Designing a minibinder for a Roadblock/LAMTOR2 domain protein

A surface that mixes hydrocarbon, sulfur and charged groups poses a problem of placement: a binder must cover nonpolar atoms without leaving polar ones cut off from both water and a partner. The target here, a Roadblock/LAMTOR2 domain-containing protein from Micromonosporaceae, presented such a surface across helices, strands and loops.

Target sequence, possibly one domain of the protein: MASTTGPQFRIESVCDAVKSVAADGDAPTLVTLTATGATVTGRADVWPGGAPAADAIGATLAGMARLIARHPAMFDPTVAGYGVILPAERVAFAADRTGTTHHIQLPGVPTEPLRPDRWSAICDGLTAMINAAR

Starting design, a helical minibinder of 77 residues: MEKNKYLTLEIARQFAFVDNLRKELGVKELDKLDEDVISFFDKKIKEGIDASTDEEAKKLREEWQKELKEIVKKYPR

Structure prediction before any mutation:
């Protein structure tokens, strides 16, 4: 049973983005993944002011997924996945078109441990975004 | 998302802004608020609103935050 449809990203692209983003600071970072690499889509300035980065991310991803579903022509069909890098929480997530969510643990002690319910919201949001990007 | 990169970034920024503001104000009618916010962006996209530069994106940011603040304020705490 084939589970792969459409473009696929390489996990190495996620790992490369993690290294680059974590070297730049602790800002939560949204990435768009294609077959050739990762592009940073949003950084700390996506979450302005005193917004708790991890708490707002799930809602942002869910909203984006609803808009992608309504306006597919606005979004690039070559997208192979979406990811979120959370340097302060020492984790990263990437969802692919097969329905798999990849979890990458960053080395070091998190300054802001990620609550399990926020973890699920991020993974669900990323999956919804890539499923909507048809 | 290279296509419409600036617009996509501003929409994501505004979802985060609304989520933060509704939490600070204690808004309870989350389903209705969510529908209003989605309808707001749906209208902007259908109108062909876009941004091609950092300066244009910044102007949209300021305008949209004012409008979305009024949307959030419609809901009781």
């Amino acid at each position: 049973m084939a589970s792969t449809t459409g473009p696929q990203f390489r996990i190495e692209s996620v790992c490369d983005a993690v290294k680059s983003v974590a070297a730049d600071g602790d800002a939560p970072t949204l990435v768009t993944l294609t077959a050739t690499g990762a592009t940073v889509t949003g950084r700390a300035d996506v979450w302005p002011g005193g917004a708790p980065a991890a708490d707002a991310i799930g809602a942002t991803l869910a909203g984006m997924a609803r808009l992608i579903a309504r306006h597919p022509a606005m979004f690039d069909p070559t997208v192979a996945g979406y990811g979120v890098i959370l340097p302060a929480e020492r984790v990263a997530f990437a969802a692919d078109r097969t329905g798999t969510t990849h979890h990458i643990q960053l080395p070091g002690v998190p300054t802001e441990p990620l609550r399990p319910d926020r973890w699920s919201a991020i993974c669900d949001g990323l999956t919804a975004m890539i499923n909507a990007a048809r | 998302m290279e296509k419409n990169k600036y617009l996509t970034l501003e929409i994501a920024r505004q979802f985060a802004f609304v989520d933060n503001l509704r939490k600070e104000l204690g808004v309870k009618e989350l389903d209705k608020l969510d529908e209003d916010v989605i309808s707001f962006f749906d209208k902007k996209i259908k109108e062909g609103i876009d941004a091609s530069t950092d300066e244009e994106a910044k102007k949209l940011r300021e305008e949209w935050q004012k409008e979305l603040k009024e949307i959030v304020k419609k809901y009781p705490r």

All structures and outcomes were computed predictions, and none was measured in a laboratory. Each trial altered the working design, the best found up to that point, and was judged against it.

1. F15H replaced a phenylalanine in the binder's first helix that lay against target Thr60, Gly63, Met64 and Leu67. The variant underperformed in silico and was discarded. It could not be placed reliably on the target, perhaps because the polar imidazole suited this largely nonpolar helical face poorly.

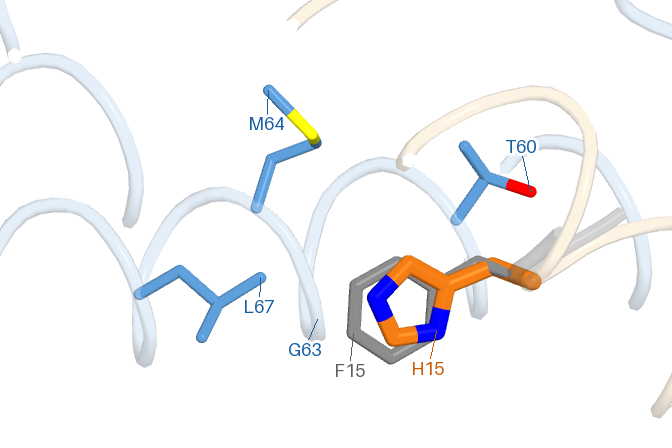
F15H is shown with the old side chain gray, the new one orange, and target Thr60, Gly63, Met64 and Leu67 blue. Throughout, dashed lines are the polar contacts of just the one model drawn; the discussion ignores those that don't recur across predictions.

2. K23L changed a first-helix lysine that only grazed target Asp55 and Ala56. Predicted affinity was essentially unchanged, and lysine stayed. The leucine found no lasting partner, which suggested that its hydrocarbon had little to cover here.

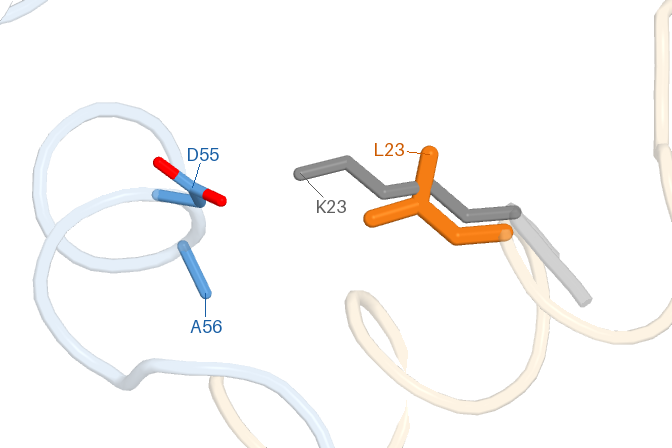
K23L is shown with target Asp55 and Ala56.

3. A16F and N20A altered the first helix, where Ala16 touched target Trp47 and Asn20 had no regular partner. Predicted affinity increased, and both substitutions entered the working design. Phe16 reached target Ala44, Trp47, Ala56, Ile57 and Thr60, and Ala20 met target Pro48, although binder Thr8 lost target Phe75. The ring probably filled space between a target loop and helix, but its contribution could not be separated from that of N20A.

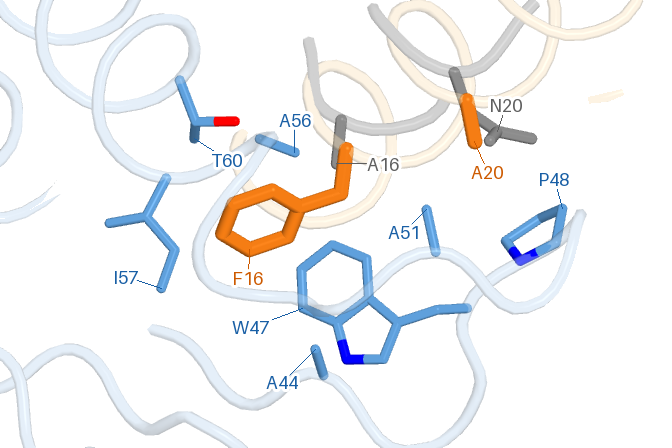
A16F and N20A are shown with target Ala44, Trp47, Pro48, Ala56, Ile57 and Thr60.

4. L9K put a charge in place of a first-helix leucine resting on target strand residues Thr41 and Gly42. The variant performed about equally in silico and was not adopted. Lys9 kept only the threonine contact, and its methylene groups may have stood in adequately for leucine.

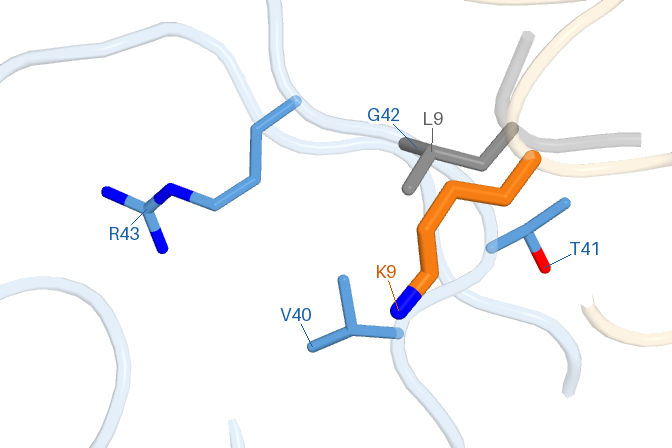
L9K is shown with target Val40, Thr41, Gly42 and Arg43.

5. K23T, E35D and D42E changed three charged binder residues. Lys23 brushed target Asp55, while in the second helix Glu35 formed a salt bridge with target Arg66, and Asp42 paired with target Arg70 and hydrogen-bonded to His71. Predicted affinity decreased sharply, and the set was rejected. No dependable binding geometry emerged. Both acids kept their charge, so altered reach may have mattered, though the loss of lysine could also have contributed.

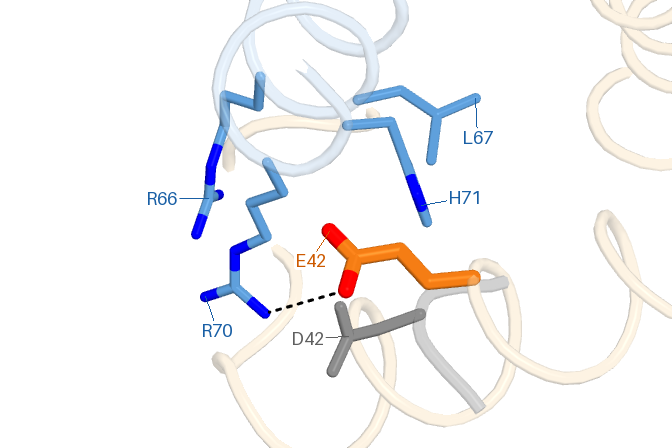
D42E is shown with target Arg66, Leu67, Arg70 and His71.

6. D19Y exchanged a first-helix aspartate that lay against target Ala56. The variant outperformed the working design in silico and replaced it. Tyr19 covered target Ala56, Ala59 and Thr60, whose small side chains probably accommodated a broad ring better than a strongly hydrated carboxylate. Binder Phe16 gained a backbone hydrogen bond to target Thr60, and binder Thr8 and Lys23 engaged target Phe75 and Asp55, respectively. Binder Lys3 lost its hydrogen bond to the backbone of target Ala73.

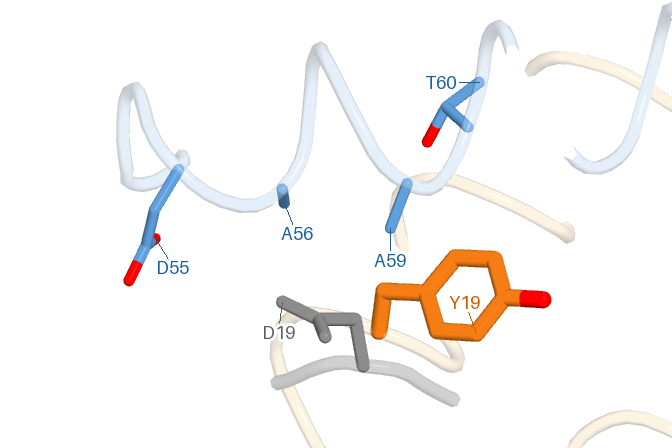
D19Y is shown with target Asp55, Ala56, Ala59 and Thr60.

7. E35A and I45L altered the second helix, where Glu35 paired with target Arg66 and Ile45 touched target His71 and Met74. Predicted affinity decreased, so neither was kept. Leu45 retained both neighbors, but Ala35 had none, and the Phe16 backbone bond and Lys23 packing also disappeared from the binder's contacts. The missing salt bridge was a plausible cause, although leucine's different branching could not be excluded.

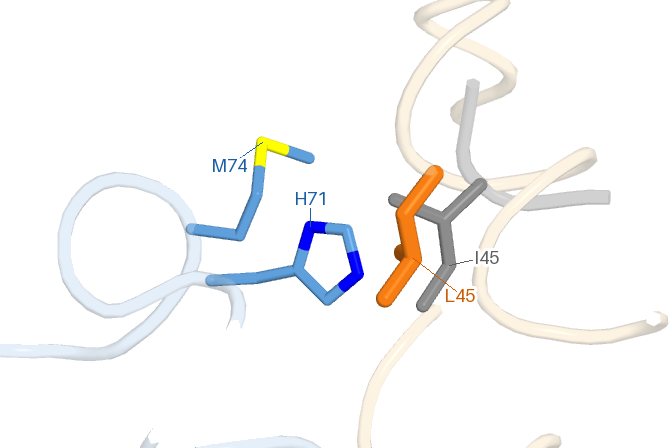
I45L is shown with target His71 and Met74.

8. F16Q, I38S and D42Y spanned two binder helices. Phe16 occupied the pocket around target Trp47 and Ile57, Ile38 lay on target Gly63, Arg66, Leu67 and Arg70, and Asp42 hydrogen-bonded to target His71. The combination underperformed by a wide margin in silico and was dropped. Its position on the target was uncertain. Making two nonpolar side chains polar while replacing an acid probably removed several supports at once.

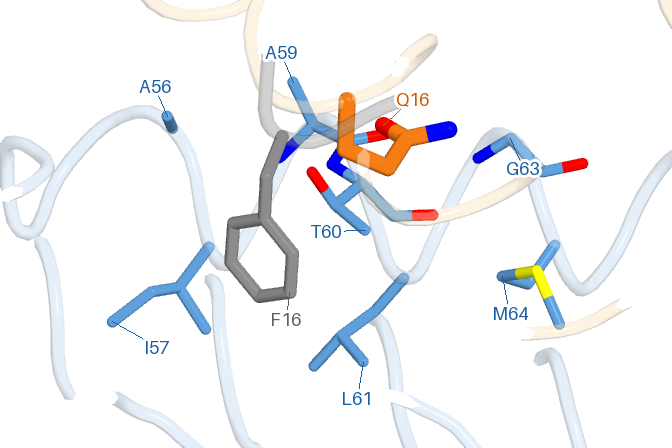
F16Q is overlaid on the earlier design's pose, with target Ala56, Ile57, Thr60 and Met64.

9. F15D placed an acid where the binder's ring had covered target Thr60, Gly63, Met64 and Leu67. A large decrease in predicted affinity followed, and phenylalanine remained. No trustworthy complex was obtained. A carboxylate would be costly to dehydrate against this uncharged patch, which may explain why it fared worse than histidine.

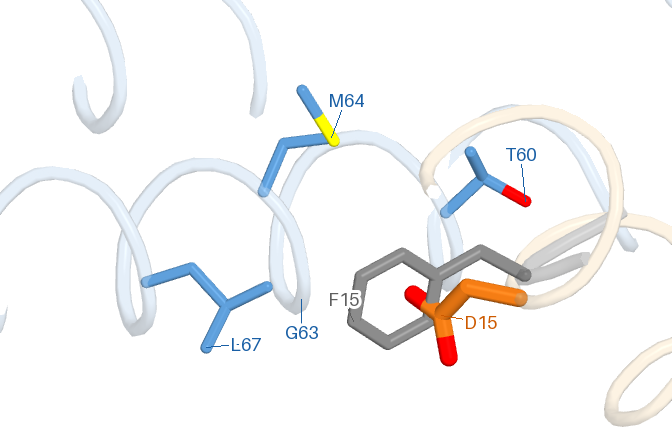
F15D is overlaid on the earlier design's pose, with target Thr60, Gly63, Met64 and Leu67.

10. I11Y and F16N replaced first-helix Ile11, which touched target Leu67, and the pocket residue Phe16. The pair underperformed in silico and was set aside. Tyr11 reached target Met64, Leu67 and Phe75, but Asn16 kept only target Trp47. Binder Asp34 gained a salt bridge to target Arg66, while binder Leu7, Lys23 and Ile38 lost contacts. The vacated pocket may have outweighed any gains.

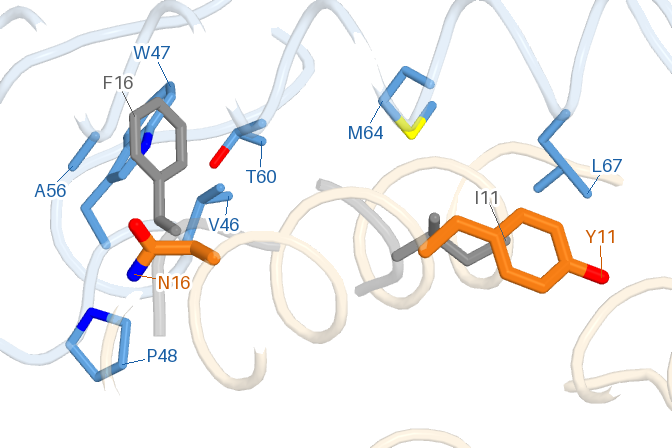
F16N and I11Y are shown with target Trp47, Ala56, Thr60, Met64 and Leu67.

11. F16L and F17W changed adjacent first-helix rings, one in the pocket and one without a persistent target contact. Predicted affinity decreased, leaving the working design as it was. Leu16 preserved most pocket contacts but lost target Pro28 and the backbone bond to Thr60, while Trp17 met target Pro48. Leucine may have filled the space less completely, though the tryptophan could have carried its own cost.

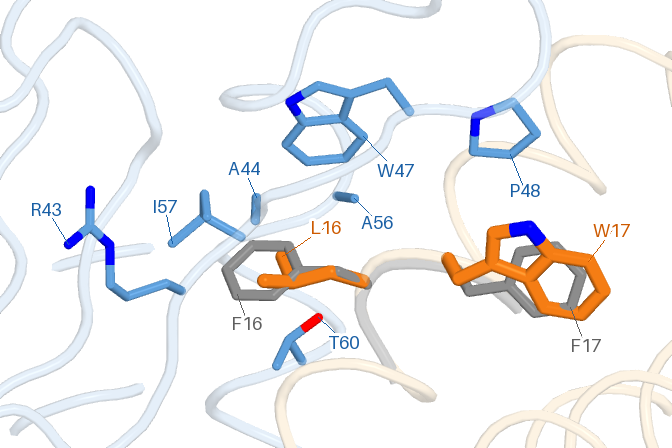
F16L and F17W are shown with target Ala44, Trp47, Pro48, Ile57 and Thr60.

12. N4I and T8F lay near the binder's amino terminus. Loop residue Asn4 touched target Met74 and hydrogen-bonded to its backbone, and first-helix Thr8 touched target Phe75. The variant underperformed in silico and was not retained. Ile4 still met the methionine but lacked the hydrogen bond, and Phe8 switched to target Thr41, Met64, Ile68 and Tyr82. Binder Leu7 lost target Met74, and binder Phe16 lost its backbone bond. Either the missing amide or the bulky ring might have unsettled the fit.

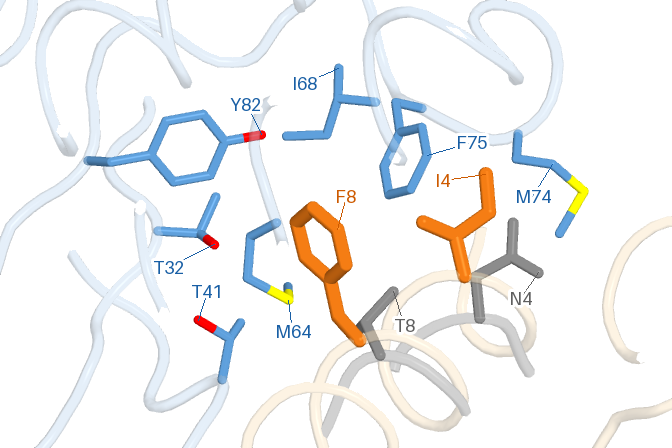
T8F and N4I are shown with target Thr41, Met64, Ile68, Met74, Phe75 and Tyr82.

13. L7F enlarged a first-helix leucine resting on target Met74. Predicted affinity decreased, and leucine was kept. Phe7 touched the same methionine and nothing new, so the contacts did not explain the decline.

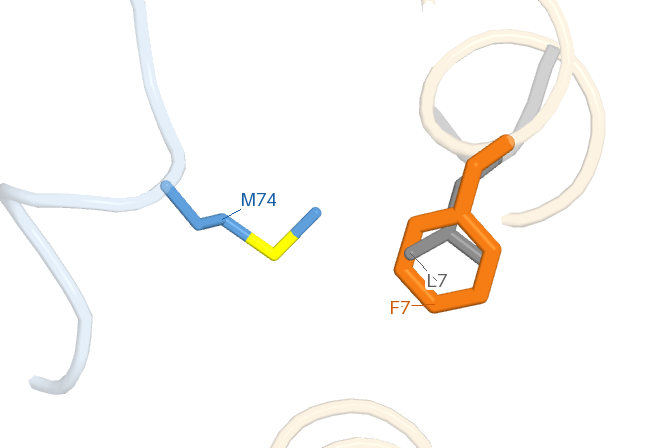
L7F is shown with target Met74.

14. R13K and F16Y altered first-helix Arg13, which formed a salt bridge with target Asp45, and the pocket phenylalanine. In silico the pair underperformed severely, and it was discarded. The binder shifted, leaving Lys13 skimming target Arg43 and Tyr16 touching only target Thr60. Binder Leu7 and Lys23 also lost their partners. The pocket may have lacked room for a hydroxyl, or lysine may have failed to reproduce arginine's pairing geometry.

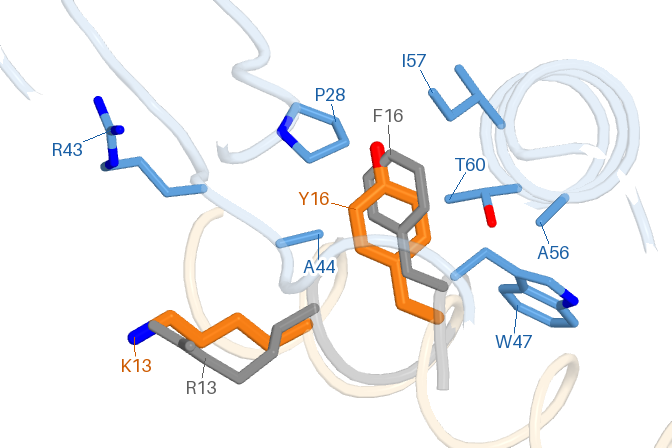
F16Y and R13K are shown with target Pro28, Arg43, Trp47, Ile57 and Thr60.

15. T8I replaced the binder threonine beside target Phe75. Predicted affinity increased greatly, and the substitution joined the working design. Ile8 touched both target Met74 and Phe75, although binder Leu9 and Lys23 lost packing against target Gly42 and Asp55, respectively. Isoleucine kept threonine's beta branching while trading hydroxyl for hydrocarbon, which probably suited these nonpolar neighbors without the bulk of the ring tried earlier.

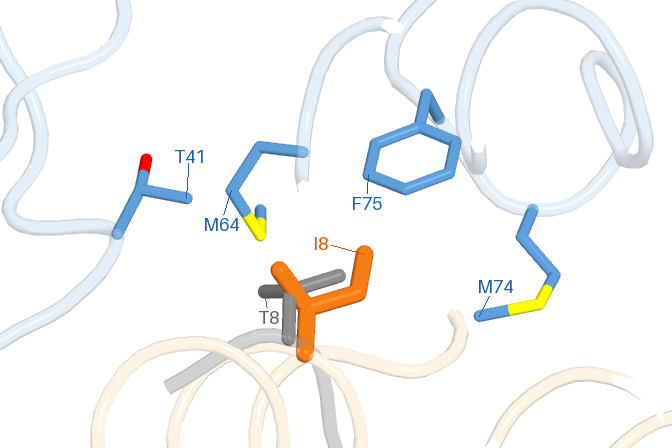
T8I is shown with target Thr41, Met64, Met74 and Phe75.

16. M1S, E24K and Q65M changed the binder's terminus, first helix and third helix. Met1 and Glu24 had no stable partners, and Gln65 just reached target Val46. Together they outperformed the working design in silico and were carried forward. Ser1 grazed target Asp76, Lys24 lay against target Pro48 and hydrogen-bonded to its backbone, and Met65 settled on target Val46. A better grip on the loop bearing Val46 and Pro48 was a likely reason, but no substitution was tested alone.

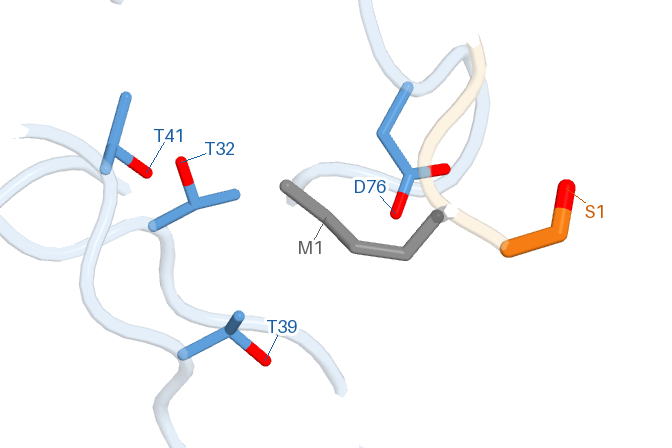
M1S is shown with target Thr32, Thr39, Thr41 and Asp76.

17. A12F, F15L and F17Y redistributed bulk along the first helix. Ala12 touched target Met64, Phe15 covered the patch around target Gly63, and Phe17 by now lay on target Val46, Trp47 and Pro48. Predicted affinity held about level, and the set was not adopted. Phe12 reached target Leu30, Gly42, Arg43, Ala44, Thr60 and Met64, Leu15 kept only target Gly63 and Met64, and Tyr17 retained the loop contacts. Binder Phe16 exchanged target Arg43 and Thr60 for Ala53 and Ala56. Gains and losses may have cancelled.

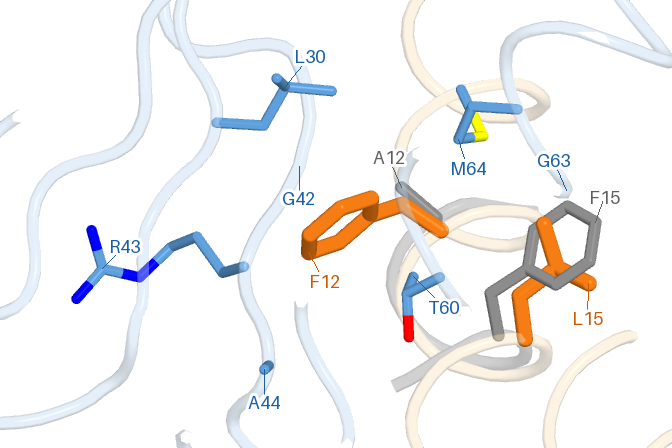
A12F and F15L are shown with target Leu30, Arg43, Thr60, Gly63 and Met64.

The best design came from trial 16 and far outperformed the start in silico. It carried M1S, T8I, A16F, D19Y, N20A, E24K and Q65M, and its interface was predicted with confidence.

Final sequence: SEKNKYLILEIARQFFFVYALRKKLGVKELDKLDEDVISFFDKKIKEGIDASTDEEAKKLREEWMKELKEIVKKYPR

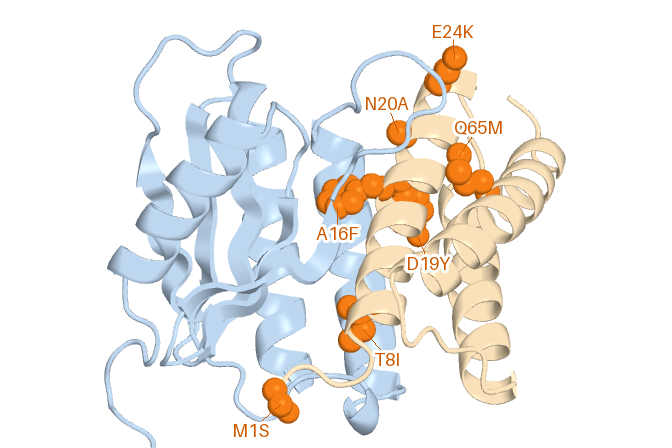
The whole final complex is shown with the target pale blue, the binder pale orange, and side chains that differ from the start as orange spheres.

The predictions favored a largely nonpolar face on the binder's first helix. Single substitutions supported Ile8 against target Met74 and Phe75, Tyr19 over target Ala56, Ala59 and Thr60, and Phe15 across target Gly63, Met64 and Leu67. Binder Phe16 appeared best suited to the pocket beside target Ala44 and Ile57, although it was only ever varied alongside other positions.

Around this core, the favored design paired binder Arg13, Glu35 and Asp42 with target Asp45, Arg66 and Arg70, respectively, and set binder Lys24 and Met65 against target Pro48 and Val46. The predictions argued against histidine or aspartate at binder position 15 and phenylalanine at 7. With less certainty, because the substitutions came in groups, they also disfavored a ring at 8, smaller or more polar replacements for Phe16, and even charge-preserving changes to those three salt bridges.